User: What chemical problem does the DUF6265 domain-containing protein from Flavobacteriaceae pose to a minibinder? These are the starting sequences.

Target: MKKVYPLLFLMALFTVQSCAQDNKLRFLEGTWKVENKETYEEWKADGKDGLTGRSYRIRDGKEITTERLQIRKDKKDIIYTATVLNQNQGKGIDFKLNREIKEVFAFENPEHDFPKKIIYTQIGDNKLQVKVLGENDKGFILTMIKQ
Starting binder: QENELQIFISESQAREMLDSEAKNLGEKVKERLEKMVEMLKNNEEEFEEKQDELLDELVKEMKEENEGGKESEAKLRSRARFMIWLIFQMFDDQ

This is the structural model for those sequences.
Amino acid sequence: MKKVYPLLFLMALFTVQSCAQDNKLRFLEGTWKVENKETYEEWKADGKDGLTGRSYRIRDGKEITTERLQIRKDKKDIIYTATVLNQNQGKGIDFKLNREIKEVFAFENPEHDFPKKIIYTQIGDNKLQVKVLGENDKGFILTMIKQ
Amino acid sequence: QENELQIFISESQAREMLDSEAKNLGEKVKERLEKMVEMLKNNEEEFEEKQDELLDELVKEMKEENEGGKESEAKLRSRARFMIWLIFQMFDDQ
Repeated sequence: MKKVYPLLFLMALFTVQSCAQDNKLRFLEGTWKVENKETYEEWKADGKDGLTGRSYRIRDGKEITTERLQIRKDKKDIIYTATVLNQNQGKGIDFKLNREIKEVFAFENPEHDFPKKIIYTQIGDNKLQVKVLGENDKGFILTMIKQ
Repeated sequence: QENELQIFISESQAREMLDSEAKNLGEKVKERLEKMVEMLKNNEEEFEEKQDELLDELVKEMKEENEGGKESEAKLRSRARFMIWLIFQMFDDQ
């Protein structure tokens, strides 16, 4: 008696994996802490296809919000918007997801002064690497740990 | 090339990166950078409120030193913004 369950189960797992790859940005949900710093990034679901978030610091036991963040779909594009409080006269800066890069989430704006790219790489369930890059890809790498 | 970008940002690493980025800048620009570091240390709210002004002033002084035209104003502004981000990284430790 040969059970068909193993083959069907494998095909179902493969299908689920494909669907999860289409929704990979949902891994951002939660609160993330920069390793060795009291700097945090928090993301929440915003409708069915978006995320809203903020960056904040803890100073003297108080949260100080420094940025408002949003990821949204705009037709076929995915747009990351960062509004740094007291920078750029309070205007949000848009970065467009580079769909040609599939292993990471690279959000790009070559017209911005710094950064020009913000690249999120999931290292594991609870760890992010964030590259913050400017002219000639000069910049720095942050490691963030899920709280 | 990726090795140059794998920097864990502690206060001391941010300071080292700032010093490295400013190595070829003139004394007036270096003095301005140190005043900005002291301003952030002593009055974070004032620094944050004036970020656009501080950026413009830093770029202006960098342009004045760059009489040879080796870097465009856009590149100088990118360097200046990067240095301001490094200054912020110097004071996030608790």

Model: The site mixes greasy and charged surface. Target L133, F140, I141 and L142 sit on strands and F114 on a loop, all wanting nonpolar cover. Around them lie positive K37, R57, R59, K131 and K138, and negative D113. A binder must bury the first group and answer the charges of the second. The starting design's N-terminal loop (L5, Q6, I9) lies along target residues 138 to 142. Its helix 4 sets F82 and W85 against F114 and F140, with R81 facing D113. On helix 3, E44 and E48 pair with R57 and R59. Everything said here about effects rests on computed structures and on scores calculated at their interfaces, not on measurements.

User: Take F88, near the end of helix 4. What does F88K do?

Model: F88K is predicted to be deleterious, so the starting design remains the reference. F88 only grazes target R57, and K88 has no reliably placed contact at all. A likely reason is charge: lysine brings a positive group towards an arginine and gives up an aromatic ring.

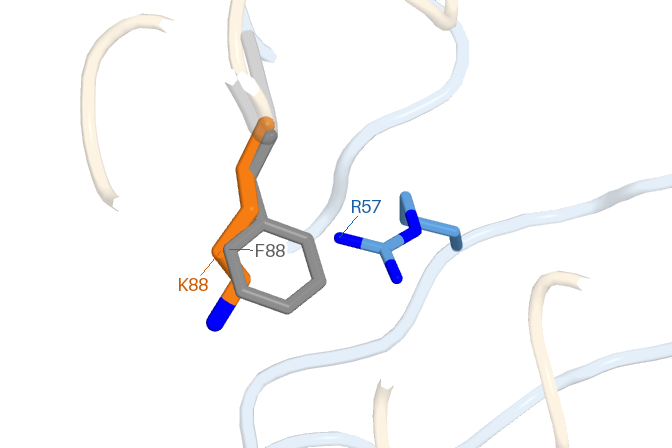
Close-up of F88K near target R57, with the old side chain gray, the new one orange and the target's residue blue. Here and below, any dashes link polar atoms that lie close in one sampled model; the discussion ignores those that don't recur across predictions.

User: Next, a triple variant, Q6M/E11W/W85M: one substitution in the N-terminal loop, one early in helix 1, one in helix 4.

Model: Predicted binding is about equal to the reference, which stays. W85 covers target F114, P115, V132 and F140; M85 keeps only F114 and F140. M6 pairs through its backbone with I141, where Q6 had packed, while W11 finds no steady partner. Elsewhere, I7 gains I141 and D92 a salt bridge to R59, but I9 loses L142 and Q89 its backbone H-bond to K37. Gains and losses may offset each other; the three effects can't be separated.

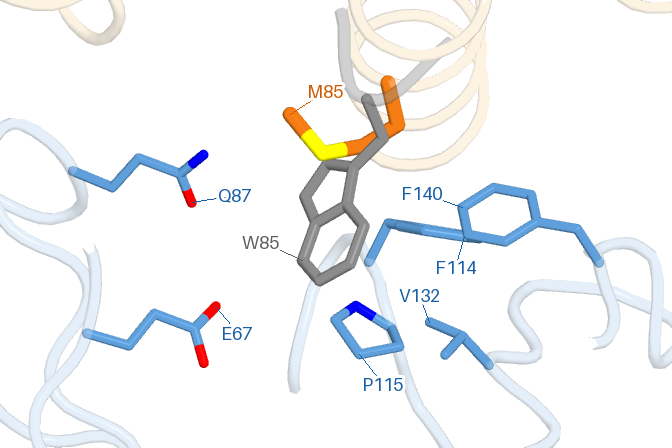
Close-up of W85M, with target residues E67, Q87, F114, P115, V132 and F140.

User: What about a single substitution on helix 4, L86I? L86 has no steady contact with the target.

Model: L86I is predicted to be beneficial, and it becomes the new reference. I86 packs on target F140, which L86 did not reach. D92 also gains a salt bridge to R59, while I9 gives up L142. Both side chains are nonpolar and equal in size, so the gain probably comes from how the branched isoleucine sits, not from added greasiness.

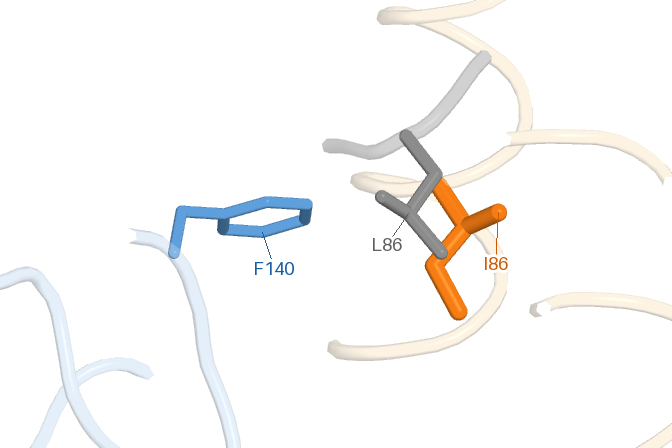
Close-up of L86I beside target F140.

User: Now S78R/D92Y. S78 is on helix 4, and D92 is in the C-terminal loop.

Model: This pair is predicted to be highly damaging, and the reference stands. S78 packs on target D113 and its side chain H-bonds to that residue's backbone. D92 forms salt bridges with K37 and R59 and an H-bond to T39. Neither R78 nor Y92 can be placed with any certainty. Losing a negative charge between two positive residues plausibly hurts, but the pair doesn't show how much each substitution contributes.

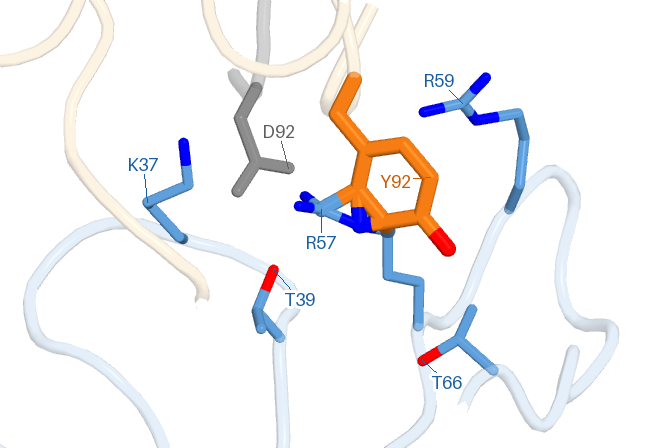
Close-up of D92Y, with target residues K37, T39, R57, R59 and T66.

User: Back to position 86, now isoleucine. Would a large aromatic serve there, as in I86W?

Model: I86W is predicted to be neutral, so I86 stays in the reference. W86 packs on target F140 just as I86 does. N3 gains backbone pairing with G139 and E4 a salt bridge to K131, while F82 loses G139 and D92 its packing on K37. Both side chains are nonpolar, which may be what F140 mainly asks for here.

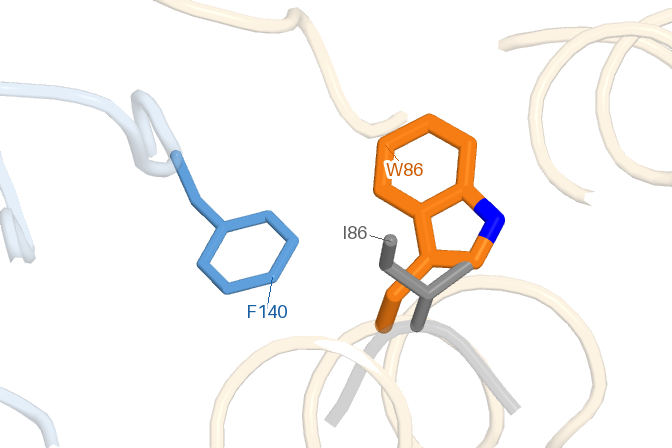
Close-up of I86W beside target F140.

User: Consider I7Y/I9S/W85A: two substitutions in the N-terminal loop and one on helix 4.

Model: Predicted affinity is higher, and all three substitutions carry into the reference. Y7 packs on target I141 and H-bonds to Q129, where I7 had only brushed I141. S9 makes a backbone H-bond to N36; I9 had marginal contact with K37. A85 still touches F114 and F140, though V132 is lost, and E44 now packs on R57. Tyrosine can offer both a ring and a polar group, which fits its new contacts, but the improvement belongs to the trio as a whole.

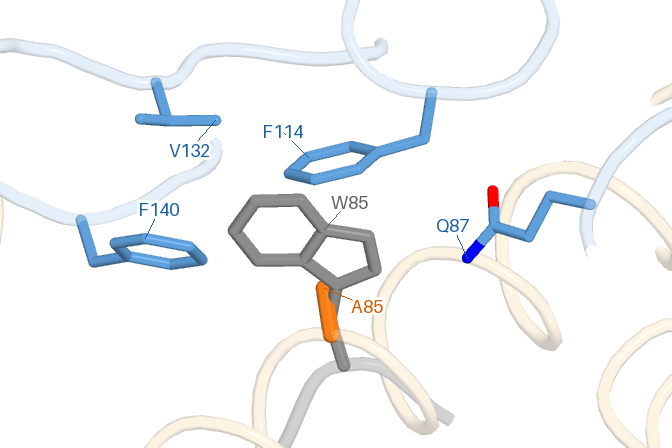
Close-up of W85A, with target residues Q87, F114, V132 and F140.

User: Then Q6W/E48Q/R81H, spread over the N-terminal loop, helix 3 and helix 4.

Model: Taken together, these are predicted to be tolerated, with no real change, and the reference is kept. W6 pairs through its backbone with target G139 and I141, where Q6 pairs with I141 alone. Q48 gives up the salt bridge to R57 and packs on T66. R81 has a salt bridge to D113 and H-bonds to Q87 and N88; H81 keeps an H-bond to D113 and the packing on F114. L5 loses L133, and Y7 loses its H-bond to Q129. The extra backbone pairing may make up for the lost charge pairs, though the mixture can't prove it.

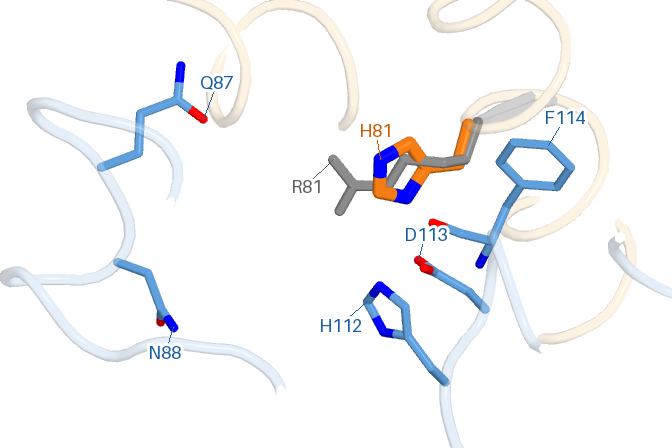
Close-up of R81H, with target residues Q87, N88, H112, D113 and F114.

User: F82 sits mid-interface on helix 4. What if it becomes isoleucine, F82I?

Model: Predicted binding is far weaker, and F82 stays. F82 packs on target F114, K138, G139 and F140, whereas I82 holds only F114. L5 also loses K131, L133 and G139. New contacts, including a salt bridge from E48 to R59, don't compensate. Isoleucine is nonpolar too, so the likely shortfall is the size and flatness of the aromatic ring.

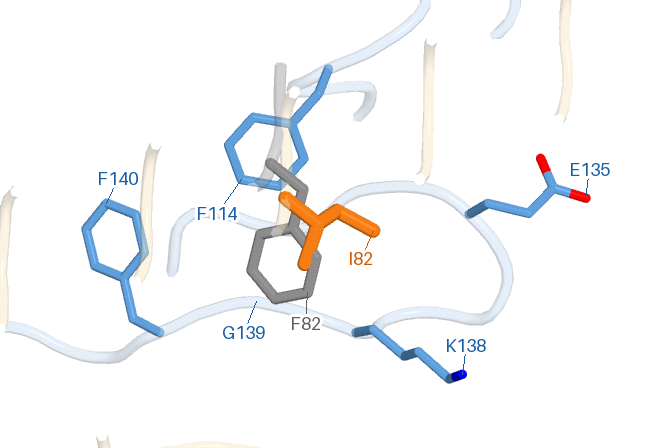
Close-up of F82I, with target residues F114, E135, K138, G139 and F140.

User: And Q6K, a single substitution in the N-terminal loop?

Model: Q6K is predicted to be advantageous and joins the reference. The backbone pairing of residue 6 moves from target I141 to G139. F8 now pairs with G139 through its backbone and packs on it, and E4 forms a salt bridge with K138. L5 loses K131, L133 and G139. The lysine side chain itself has no listed contact, so the benefit seems to come from the loop's new arrangement, not from a new charge pair.

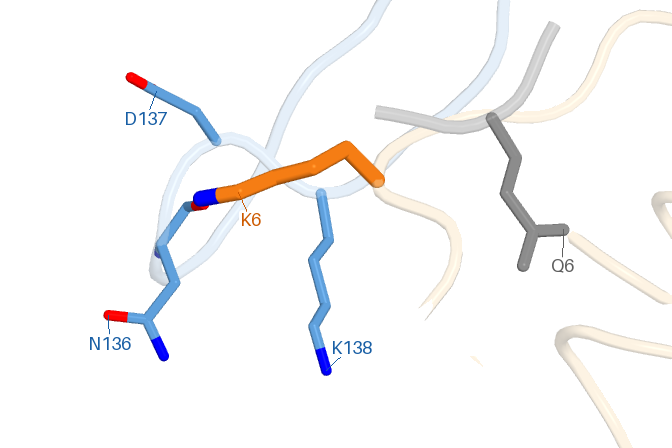
Close-up of Q6K, the old binder laid onto the new pose, with target residues N136, D137 and K138.

User: S10N/S20Q changes the end of the N-terminal loop and helix 1. Neither serine has a steady contact.

Model: The pair is predicted to be beneficial, and both substitutions enter the reference. Yet N10 still touches nothing steadily, and Q20 only skims target K138. In the C-terminal loop, D93 gains a salt bridge to R57 while D92 loses one to K37. These contacts don't clearly explain the improvement, nor which substitution matters.

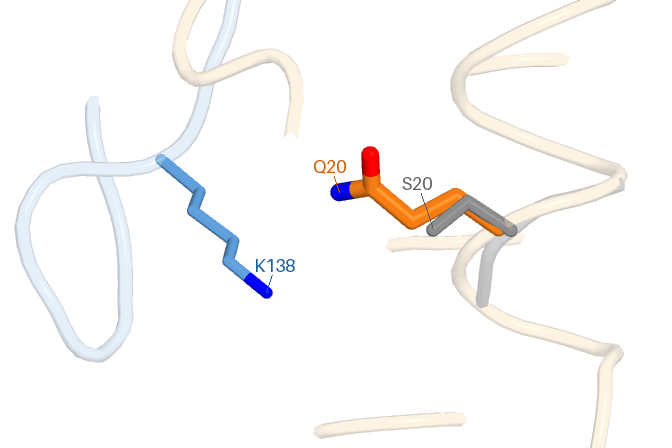
Close-up of S20Q near target K138.

User: Try L5R/E49A, in the N-terminal loop and on helix 3.

Model: Predicted affinity is essentially unchanged, so the reference stays as it is. L5 now makes only marginal contact with target K138, and R5 makes none that is steady. E49 has no partner, and A49 merely approaches N86. D92 regains its salt bridge to K37, D93 swaps R57 for R59, and E48 loses R59. With so little contact at either position beforehand, there was probably little to lose.

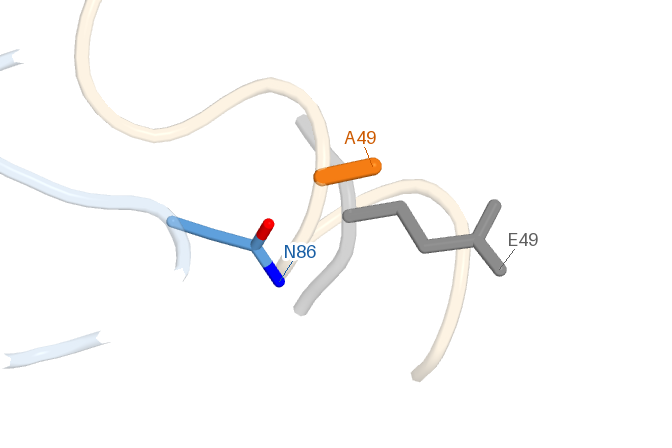
Close-up of E49A near target N86.

User: F8Y/E44A/D92E touches the N-terminal loop, helix 3 and the C-terminal loop.

Model: This variant is predicted to be deleterious, and the reference holds. Y8 keeps all of F8's contacts: backbone pairing with target G139 and I141, packing on G139 and F140. E44, however, has salt bridges to R57 and R59, and A44 only grazes R59. E92 loses D92's packing on N36, and neighbouring F91 and D93 lose contacts with K37 and N36. Removing E44's negative charge is a plausible cause, but the substitutions weren't separated.

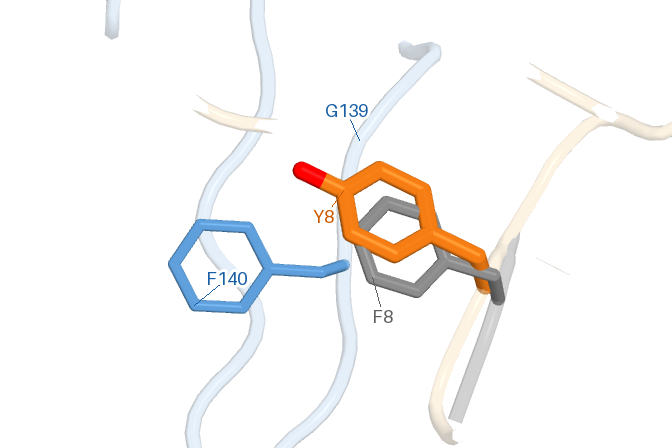
Close-up of F8Y, with target residues G139 and F140.

User: Return to F82. F82Y keeps the ring and adds a hydroxyl. What follows?

Model: F82Y is predicted to be severely damaging, so phenylalanine remains. Y82 still packs on target F114, K138 and G139, and even adds F140. But the whole pose shifts: K6 and F8 lose their backbone pairing with G139, and Y7 loses L133, while L5 regains K131, L133 and G139. The added polar group may be unwelcome in a greasy spot; the contacts of residue 82 alone would not reveal the problem.

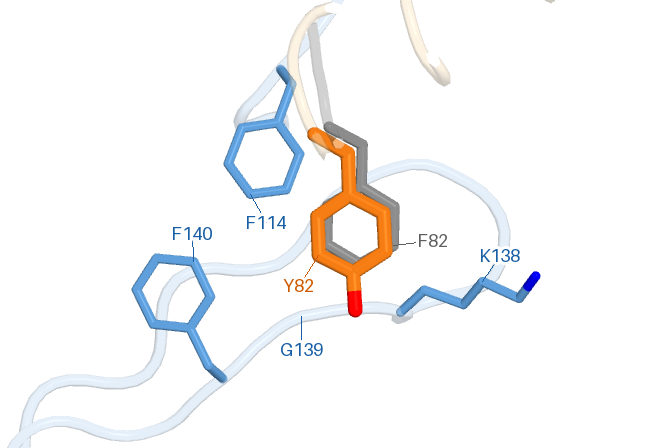
Close-up of F82Y, with target residues F114, K138, G139 and F140.

User: What of E2K, near the start of the N-terminal loop?

Model: E2K is predicted to be neutral, and E2 is retained. Neither E2 nor K2 has a steady target contact, so even a reversal of charge has little to act on.

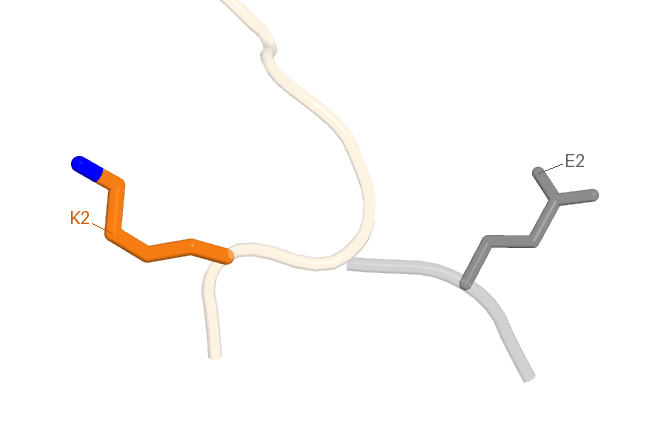
Close-up of E2K, the old binder laid onto the new pose, with no target residue near enough to draw.

User: Then Y7F/F8M/D52H, two neighbours in the N-terminal loop and one residue on helix 3.

Model: Predicted binding is weaker, and the reference is unchanged. F7 keeps target I141 but trades L133 for Q129. M8 keeps F140 and the backbone pairing with I141 but loses G139. D52 packs on Q87 and its side chain H-bonds to the backbone of N88; H52 has no steady contact. The pose shifts as well, costing K6 its pairing with G139 and E48 its salt bridge to R59, though L5 gains packing. Several losses coincide, so no single substitution can be blamed.

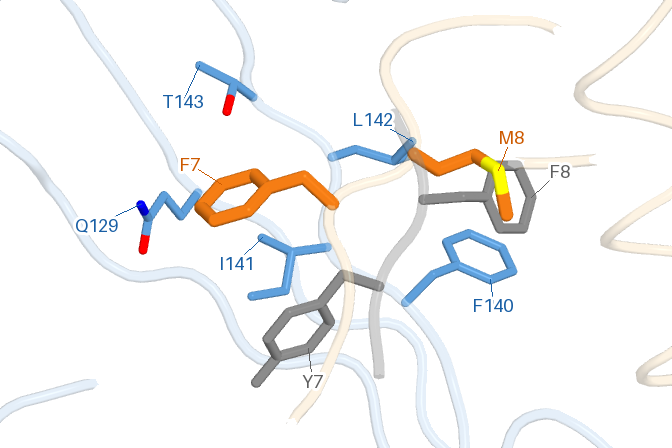
Close-up of Y7F and F8M, the old binder laid onto the new pose, with target residues Q129, F140, I141, L142 and T143.

User: And E31K, on helix 2?

Model: E31K is predicted to be tolerated, with no meaningful change, and E31 stays. Position 31 has no steady target contact with either side chain, so the reversed charge probably has no partner to affect.

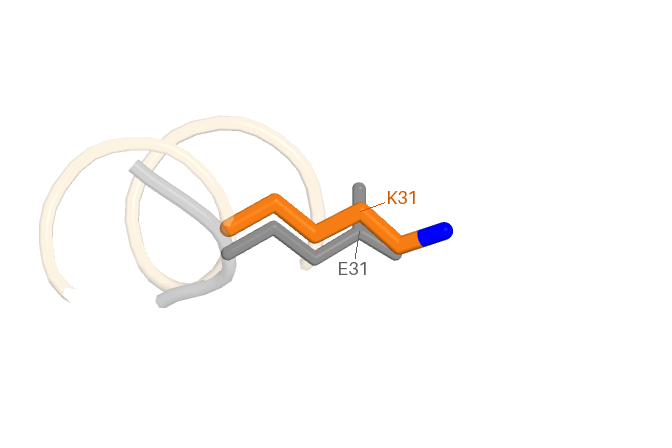
Close-up of E31K, with no target residue near enough to draw.

User: Which design is best overall, and what does it carry?

Model: The best is the reference that took in S10N/S20Q. It combines Q6K, I7Y, I9S, S10N, S20Q, W85A and L86I, and its predicted binding is far stronger than the starting design's.

Best binder: QENELKYFSNESQAREMLDQEAKNLGEKVKERLEKMVEMLKNNEEEFEEKQDELLDELVKEMKEENEGGKESEAKLRSRARFMIAIIFQMFDDQ

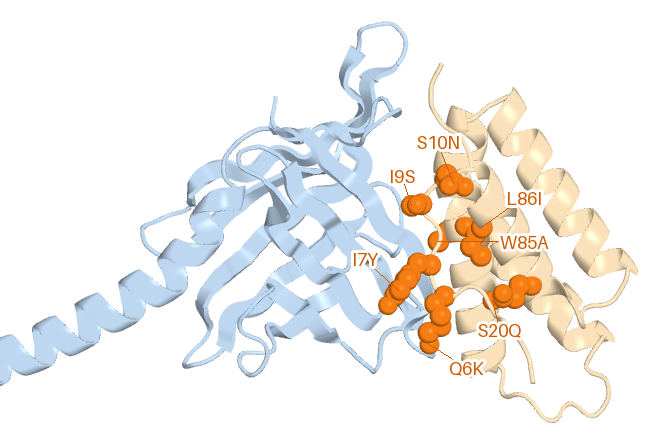
The whole final complex, target pale blue and binder pale orange, with the side chains that differ from the start shown as orange spheres.

User: So what does this target want from a binder?

Model: The predictions favor phenylalanine at position 82, against target F114, K138 and G139. This is the clearest lesson, since isoleucine and tyrosine were each tried alone and both cost a great deal. Position 86 favors a nonpolar side chain that reaches F140: isoleucine improves on leucine, and tryptophan matches isoleucine. Position 85 need not be large, as methionine and alanine both appear in variants that hold or gain, though never alone.

In the N-terminal loop, residues 6 and 8 matter for their backbone pairing with G139 and I141, with lysine favored at 6. Y7 adds packing on L133 and I141.

For charge, the predictions favor acidic side chains facing the positive patch: E44, E48 and D93 towards R57, with E4 and E21 towards K138. R81 answers D113, while S78 and D52 reach the backbones of D113 and N88. Support for these polar positions is softer, because they changed only in combinations or not at all, and the combination containing E48Q and R81H was neutral.

What to avoid is any change at F82, lysine at 88 near R57, and, more tentatively, stripping acids from the positive patch. Positions 2 and 31, which touch nothing, look free to vary.